Notebook on a Minibinder for a Bacterial HPt Domain-Containing Protein

The target was an HPt domain-containing protein from Bacteria; domains of this family commonly relay phosphoryl groups in bacterial signalling. The binder was a minibinder of 71 residues. All structures described here were modelled, and every reported effect on binding came from a computational interface score, not from an experiment.

Target sequence: MSDTLSVLDQNLAIQVVSGNKKLADDLLVMLIKELPEYTQDIQEELQNNNREELRKIIHKLHGGLRYVGAPALMDIVSRTDIELFELSDEQLKLNITRIYQEIDRLIKEEKYSKTQS

Starting binder sequence: DEAEELYEKFKKKMEALAKSEDPEERKIGKKFIKILKKARASGSPEVQLLFYKLERDYDFEMDELRYERRR

Modelled complex:
């Protein structure tokens, strides 16, 4: 199912802001600037085995993704948020690895979209 | 001025929250009033972006309050 989700969906992003393409692009840029800090905070709390704090960070990232069009990252982040306390340690690490991968893909895709406009 | 309209709208929302019967809601309202005043003083050229960020952060705080109450 994940191979059917786009990394970046500009139509979805524009829909969130009622057709304002410039604002949609700015919101994406703002989120992307925040992603390195999310990655650092996630890694730290995962290493500390602090699931309550990890849940807060994932939930905050999940909320931020509602304002951009990133279906692939949203899918793994939302599932991880919902399942946070039910996942085994192994499955949580796999989900977090997938989150890192999708973050990287989103950053690269946004850079590509800038060069095409 | 769209910046003034966005500022006043969010400020009124947070002022109402700051008068809530719920002491935790009052804390959240007062917090975001302070954040709004600092953001306005900075003179950001991306006012609409600022208000989306504030709404996102507000939604997170309210979600955390509900989560803490369920334990």
């Amino acid at each position: 199912m994940s191979d059917t989700l786009s990394v970046l969906d500009q139509n979805l992003a524009i829909q969130v802001v009622s057709g304002n393409k410039k604002l949609a692009d700015d919101l994406l840029v703002m989120l992307i600037k925040e992603l390195p800090e999310y990655t650092q905070d996630i890694q730290e709390e995962l290493q500390n085995n602090n699931r309550e704090e990890l849940r807060k960070i994932i939930h905050k990232l999940h909320g931020g993704l509602r304002y951009v069009g990133a279906p692939a990252l949203m899918d793994i982040v939302s599932r991880t948020d919902i399942e946070l306390f039910e996942l085994s340690d192994e499955q949580l690490k796999l989900n977090i690895t997938r989150i890192y991968q999708e973050i990287d893909r989103l950053i690269k895709e946004e850079k590509y979209s800038k060069t095409q406009s | 001025d769209e910046a003034e309209e966005l500022y006043e709208k969010f400020k009124k929302k947070m002022e109402a929250l700051a008068k809530s019967e719920d002491p935790e809601e009052r804390k959240i309202g007062k917090k975001f009033i302070k954040i709004l005043k600092k953001a306005r003083a900075s003179g950001s050229p991306e006012v609409q972006l600022l208000f989306y960020k504030l709404e996102r952060d507000y939604d997170f705080e309210m979600d955390e309050l509900r989560y803490e109450r369920r334990r």

In the starting model, the binder met the target through its third helix, which lay against several target helices and one loop residue, Asn20. At one end, binder Gln48 hydrogen-bonded to target Asn20 and rested on Leu23. Binder Leu49 and Tyr52 covered a greasy patch: Leu49 met target Asp26, Leu27 and Met30, while Tyr52 met Val17, Leu23, Leu27 and Tyr67. Binder Lys53 lay on target Met30. Further along, binder Arg56 paired with target Glu34, and binder Asp59 hydrogen-bonded to target Tyr67. Binder Phe60 lay against target His59 and Lys60. The far end was more polar, with binder Asp63, Glu64 and Tyr67 reaching target His59, Arg55 and Glu52. This starting design was the first incumbent.

The first replacement was aspartate 63 to leucine, on the polar end of helix 3. In the incumbent, Asp63 hydrogen-bonded to target His59. Benchmarked against the incumbent, the leucine variant was predicted to rank lower for binding, so the incumbent stayed. The model gave no dependable placement for Leu63. A likely reason is that leucine offers neither the charge nor the hydrogen bonding of aspartate.

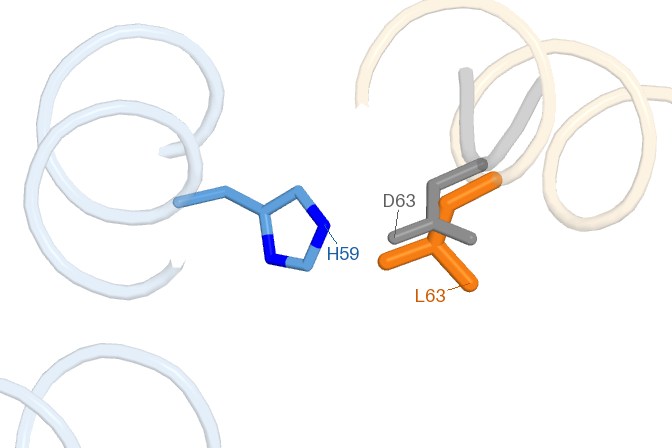
Binder aspartate 63 (gray) and its replacement leucine (orange), laid onto the earlier design's pose, with target His59 in blue. Here and below, any dashes link polar atoms that lie close in one sampled model; only those that persist from model to model count as bonds in the text.

The next design tried aspartate 63 to threonine, at the same contact with target His59. The binder was changed by a smaller, uncharged side chain, and what followed for predicted binding was impairment. The incumbent was kept. No reliable contacts could be read for Thr63. Threonine can still hydrogen-bond, so the missing negative charge may have mattered.

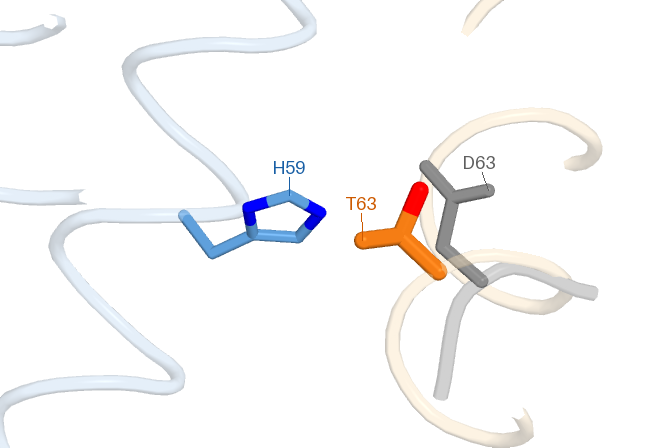
Aspartate 63 to threonine on the binder, with target His59.

Three replacements then came together on helix 3: tyrosine 52 to aspartate, arginine 56 to aspartate and aspartate 59 to asparagine. Tyr52 had covered target Val17, Leu23, Leu27 and Tyr67; Arg56 had paired with target Glu34 and lain against Gly64 and Tyr67; Asp59 had hydrogen-bonded to target Tyr67. The combination was evaluated for its effect on binding to the target, and the computed call was unfavorable. The incumbent was unchanged, and the new side chains could not be placed with confidence. Putting acids against a greasy patch and beside target Glu34 probably hurt, but the design could not separate the three effects.

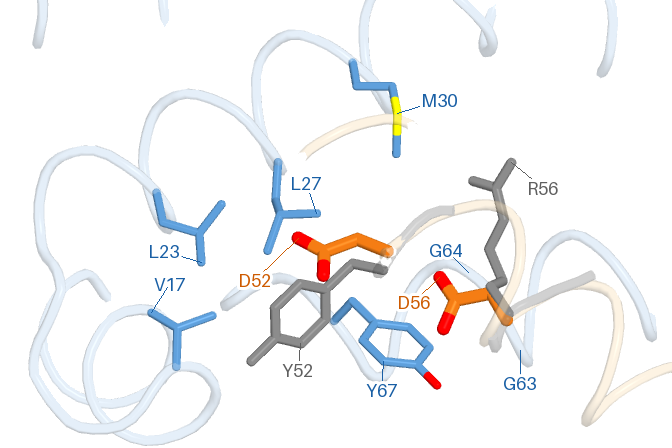
Tyrosine 52 to aspartate and arginine 56 to aspartate, laid onto the earlier design's pose, with target Val17, Leu23, Leu27, Met30, Gly63, Gly64 and Tyr67.

Position 63 was revisited with aspartate 63 to glutamine, again replacing the residue that hydrogen-bonded to target His59. With glutamine in place, the target was predicted to be engaged worse than by the incumbent, which therefore stayed. The contacts of Gln63 were too uncertain to interpret. Glutamine is polar but neutral, so this result, too, was consistent with a preference for negative charge here.

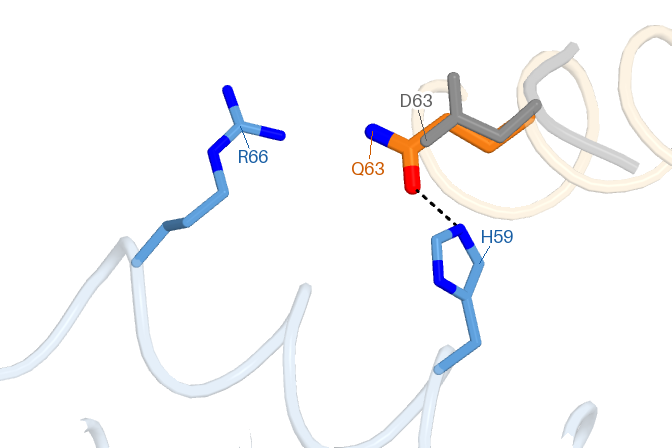
Aspartate 63 to glutamine on the binder, with target His59 and Arg66.

Near the end of helix 3, the replacement was tyrosine 67 to aspartate. Tyr67 of the binder had hydrogen-bonded to target Glu52 and lain against target Arg55. Benchmarked against the incumbent, the aspartate variant was predicted to rank lower for binding, and it was not carried forward. Its new contacts were not resolved with confidence. Aspartate lacks the aromatic ring and would bring a negative charge towards target Glu52, a plausible cause of the loss.

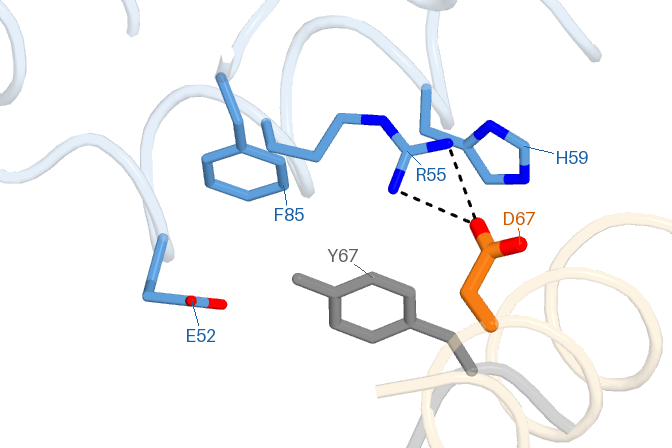
Tyrosine 67 to aspartate on the binder, with target Glu52, Arg55, His59 and Phe85.

The same tyrosine, with its contacts to target Glu52 and Arg55, was next exchanged: tyrosine 67 to methionine. The binder was changed by a flexible, nonpolar side chain, and what followed for binding, by prediction, was impairment. The incumbent remained in place. The pose of Met67 was not trustworthy. Methionine has bulk but neither a ring nor a hydroxyl, which may explain the drop.

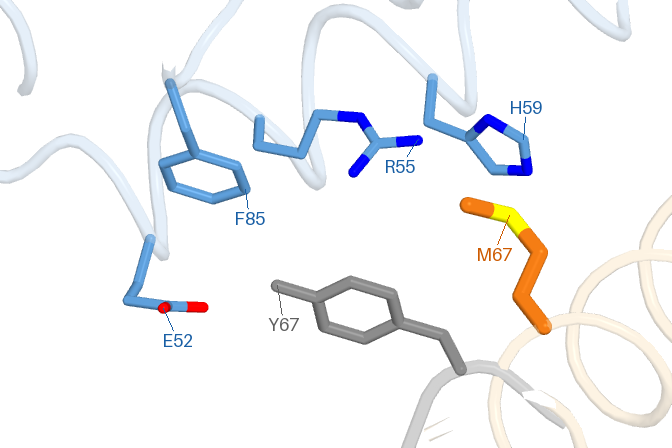
Tyrosine 67 to methionine on the binder, with target Glu52, Arg55, His59 and Phe85.

Glutamate 64 to glutamine was a subtle replacement, similar in size but without the charge. Glu64 had formed a salt bridge with target Arg55. The replacement was evaluated for its effect on binding to the target, and the predicted call was unfavorable; the incumbent stayed. No firm contact could be assigned to Gln64. The simplest inference is that a neutral side chain could not replace the salt bridge.

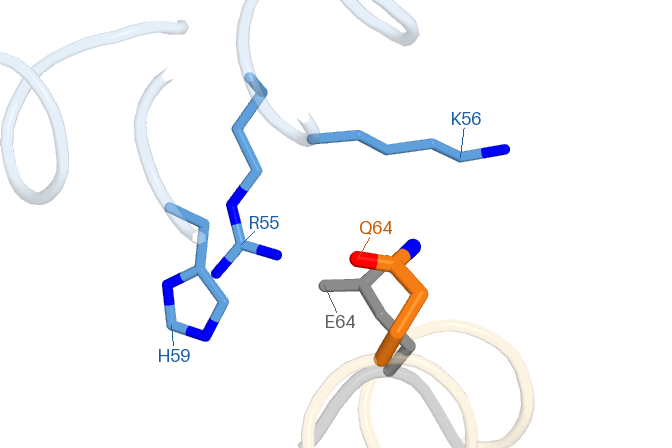
Glutamate 64 to glutamine on the binder, with target Arg55, Lys56 and His59.

Arginine 56 to lysine kept a positive charge at the residue that had paired with target Glu34 and lain against target Gly64 and Tyr67. With lysine in place, the target was predicted to be engaged worse than by the incumbent, which was retained. The model did not settle on a clear arrangement for Lys56. Charge alone was apparently not enough; the larger, flatter head group of arginine may have suited this spot better.

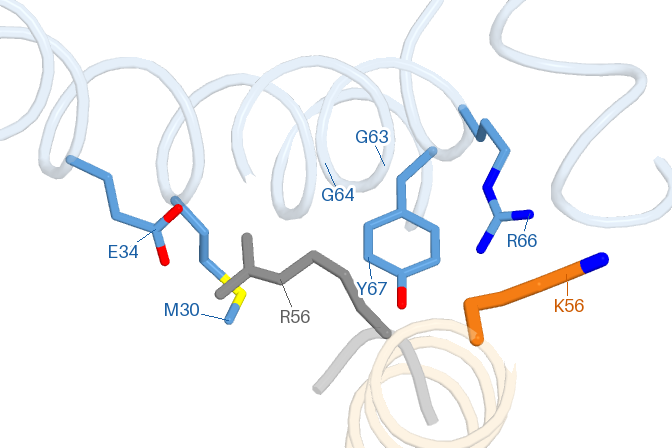
Arginine 56 to lysine on the binder, with target Met30, Glu34, Gly63, Gly64, Arg66 and Tyr67.

Another combination joined glutamine 48 to glutamate, arginine 56 to glutamate and phenylalanine 60 to alanine. Gln48 had touched target Asn20 and Leu23, Arg56 had paired with target Glu34 and met Gly64 and Tyr67, and Phe60 had lain on target His59 and Lys60. Benchmarked against the incumbent, the combined variant was predicted to rank lower for binding, leaving the incumbent as it was. None of the replaced residues had a dependable modelled contact. An acid facing target Glu34 and the loss of an aromatic ring are both plausible causes, but their shares could not be divided.

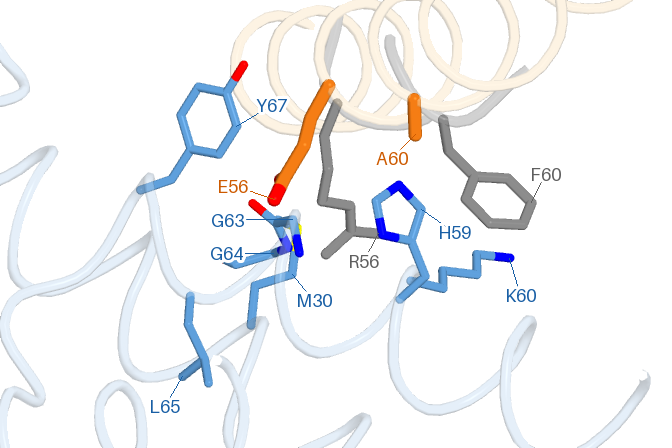
Arginine 56 to glutamate and phenylalanine 60 to alanine, laid onto the earlier design's pose, with target Met30, His59, Lys60, Gly63, Gly64, Leu65 and Tyr67.

Tyrosine 67 to asparagine placed a small polar side chain where the incumbent's tyrosine met target Glu52 and Arg55. The binder was changed by this single replacement, and what followed for predicted binding was impairment. The incumbent was not displaced, and Asn67 had no well-defined contacts. Asparagine can hydrogen-bond but is smaller and has no ring, so polarity alone probably did not suffice.

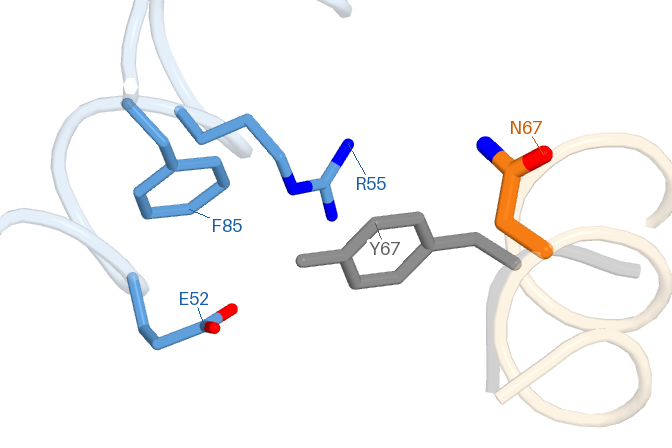
Tyrosine 67 to asparagine, laid onto the earlier design's pose, with target Glu52, Arg55 and Phe85.

The following design combined tyrosine 52 to isoleucine, aspartate 63 to threonine and tyrosine 67 to phenylalanine. The residues replaced had met, in turn, target Val17, Leu23, Leu27 and Tyr67; target His59; and target Glu52 and Arg55. The set was evaluated for its effect on binding to the target, and the predicted call was unfavorable. The incumbent held, and the new contacts were unclear. Threonine 63 had already ranked lower alone, so this result did not show whether isoleucine 52 or phenylalanine 67 did harm.

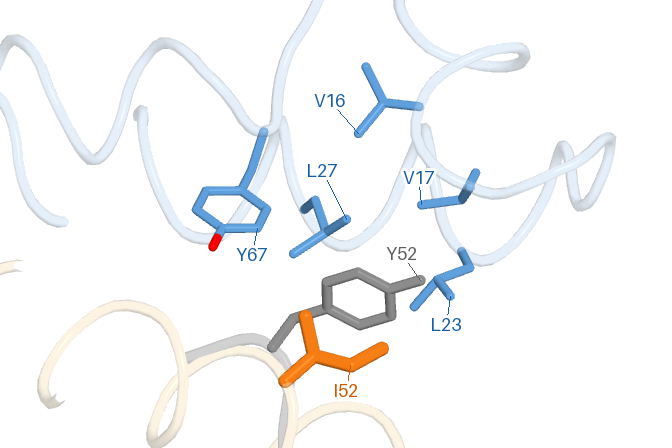
Tyrosine 52 to isoleucine, laid onto the earlier design's pose, with target Val16, Val17, Leu23, Leu27 and Tyr67.

Aspartate 59 to asparagine was then made alone. Asp59 had hydrogen-bonded to target Tyr67. With asparagine in place, the target was predicted to be engaged better than by the incumbent, and this design became the new incumbent. Asn59 kept the hydrogen bond to target Tyr67. The listed contact therefore did not explain the gain; removing a negative charge while keeping a similar size and polarity may have helped.

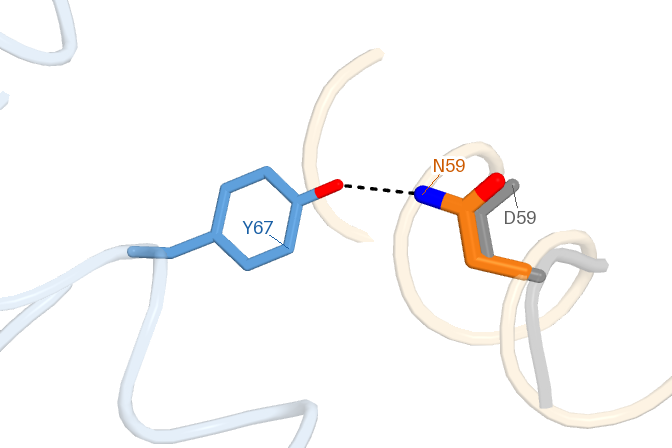
Aspartate 59 to asparagine on the binder, with target Tyr67.

Serine 44 to threonine lay in a binder loop, where Ser44 had no steady target contact. Benchmarked against the incumbent, the threonine variant was predicted to rank about equally for binding, so the asparagine 59 design remained the incumbent. Thr44 also made no steady contact, in keeping with a small change away from the interface.

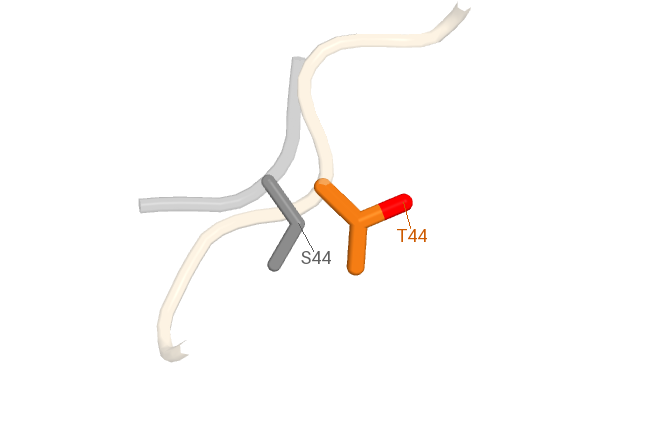
Serine 44 to threonine in a binder loop, with no target residue close enough to be drawn.

Glutamine 48 to glutamate was tested alone on the asparagine 59 background. Gln48 had hydrogen-bonded to target Asn20 and rested on Leu23. The binder was changed by this added negative charge, and what followed for predicted binding was enhancement. The design became the new incumbent. Glu48 kept both contacts, so they did not account for the gain; the charge itself may have been favorable, though no new partner was seen.

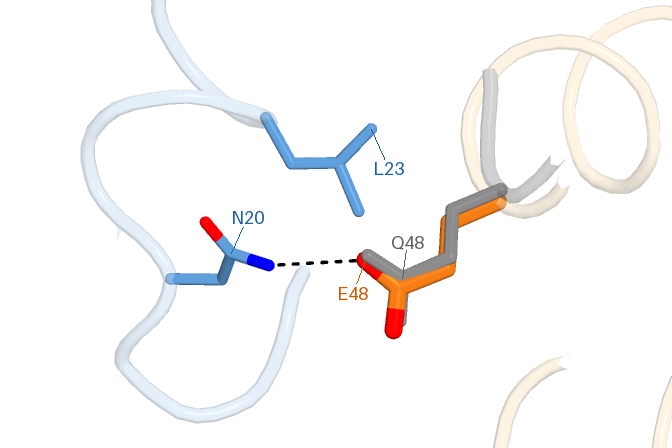
Glutamine 48 to glutamate on the binder, with target Asn20 and Leu23.

Three replacements away from the target were made together: glutamate 21 to proline in a loop, serine 42 to alanine in helix 2 and methionine 62 to leucine in helix 3. None of the old residues had a steady target contact. The set was evaluated for its effect on binding to the target, and the computed call was strongly favorable, a large gain. It became the new incumbent. The new residues still did not touch the target steadily, but binder Glu55, itself unchanged, gained a hydrogen bond to target Tyr67 and lay against it. An indirect effect on the binder's shape is possible, but no single replacement could be credited.

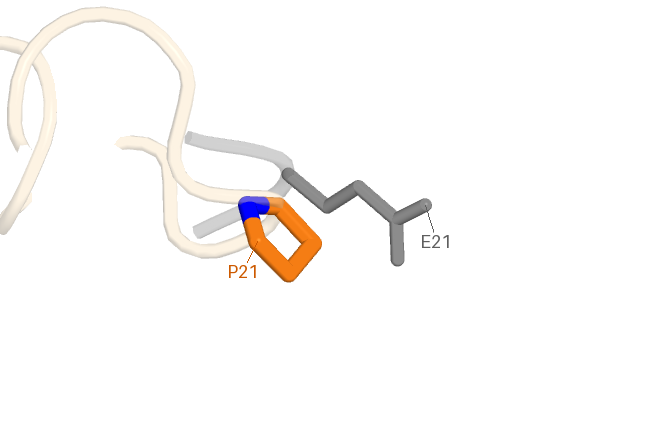
Glutamate 21 to proline, with the old binder laid onto the new pose and no target residue close enough to be drawn.

Glutamate 48 to isoleucine returned to the end of helix 3 near target Leu23, which Glu48 touched in the incumbent. With isoleucine in place, the target was predicted to be engaged worse than by the incumbent, which was kept. Ile48 still lay on Leu23, and binder Glu2 gained a hydrogen bond to target Asn20. These contacts did not explain the decline; the loss of charge at position 48 may have contributed.

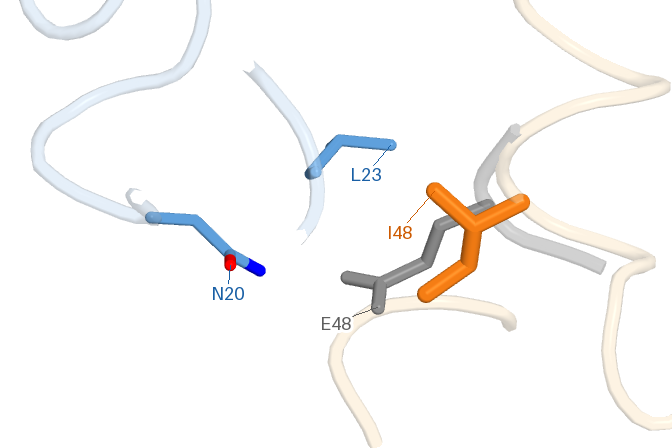
Glutamate 48 to isoleucine on the binder, with target Asn20 and Leu23.

Serine 20 to alanine changed a loop residue with no steady target contact. Benchmarked against the incumbent, the alanine variant was predicted to rank about equally for binding, and the incumbent was retained. Ala20 likewise made no steady contact, which fits a small change at a site away from the target.

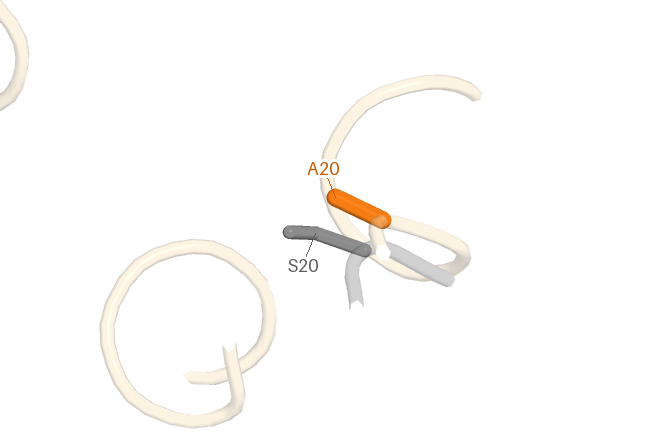
Serine 20 to alanine in a binder loop, with no target residue close enough to be drawn.

The overall best was therefore the design carrying asparagine 59, glutamate 48, proline 21, alanine 42 and leucine 62. It was predicted to bind far better than the starting design, and its modelled interface was confident. Besides the new Glu55 contacts, binder Arg71 now paired with target Glu52.

Final binder sequence: DEAEELYEKFKKKMEALAKSPDPEERKIGKKFIKILKKARAAGSPEVELLFYKLERDYNFELDELRYERRR

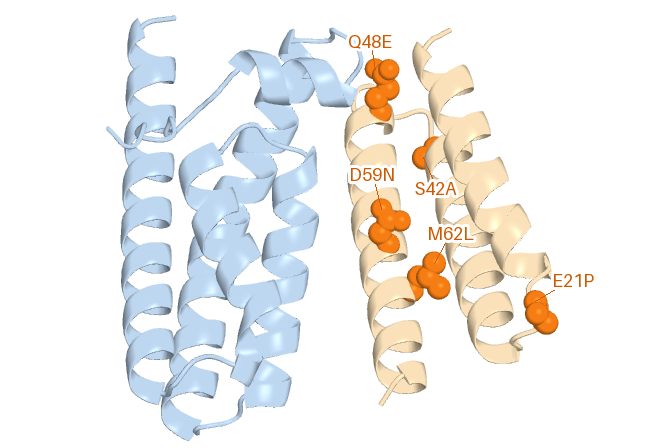
The whole final complex, with the target in pale blue, the binder in pale orange and the side chains that differ from the start as orange spheres.

Taken together, the predictions favored a binder whose third helix matches a greasy patch at one end and charged partners further along. Leu49 and Tyr52 covered the patch around target Leu23 and Leu27. Leucine 49 was never varied, and tyrosine 52 was replaced only in combinations, so its own importance remains likely rather than shown. At position 56, arginine was preferred to lysine beside target Glu34; acids there appeared only in poorly ranked combinations and are best avoided. Position 63 favored aspartate near target His59 over leucine, threonine or glutamine, and position 64 favored glutamate opposite target Arg55 over its neutral counterpart. At position 67, tyrosine was favored over aspartate, methionine and asparagine, in keeping with a need for both a ring and a polar group; phenylalanine was not tested alone. Asparagine was favored over aspartate at 59, and glutamate over glutamine or isoleucine at 48, though contacts explained neither preference. Phenylalanine 60 is worth keeping, with the caution that alanine was tried only in company. Finally, the large gain from the changes at 21, 42 and 62 suggests attention to residues outside the interface, although which of them mattered is unresolved.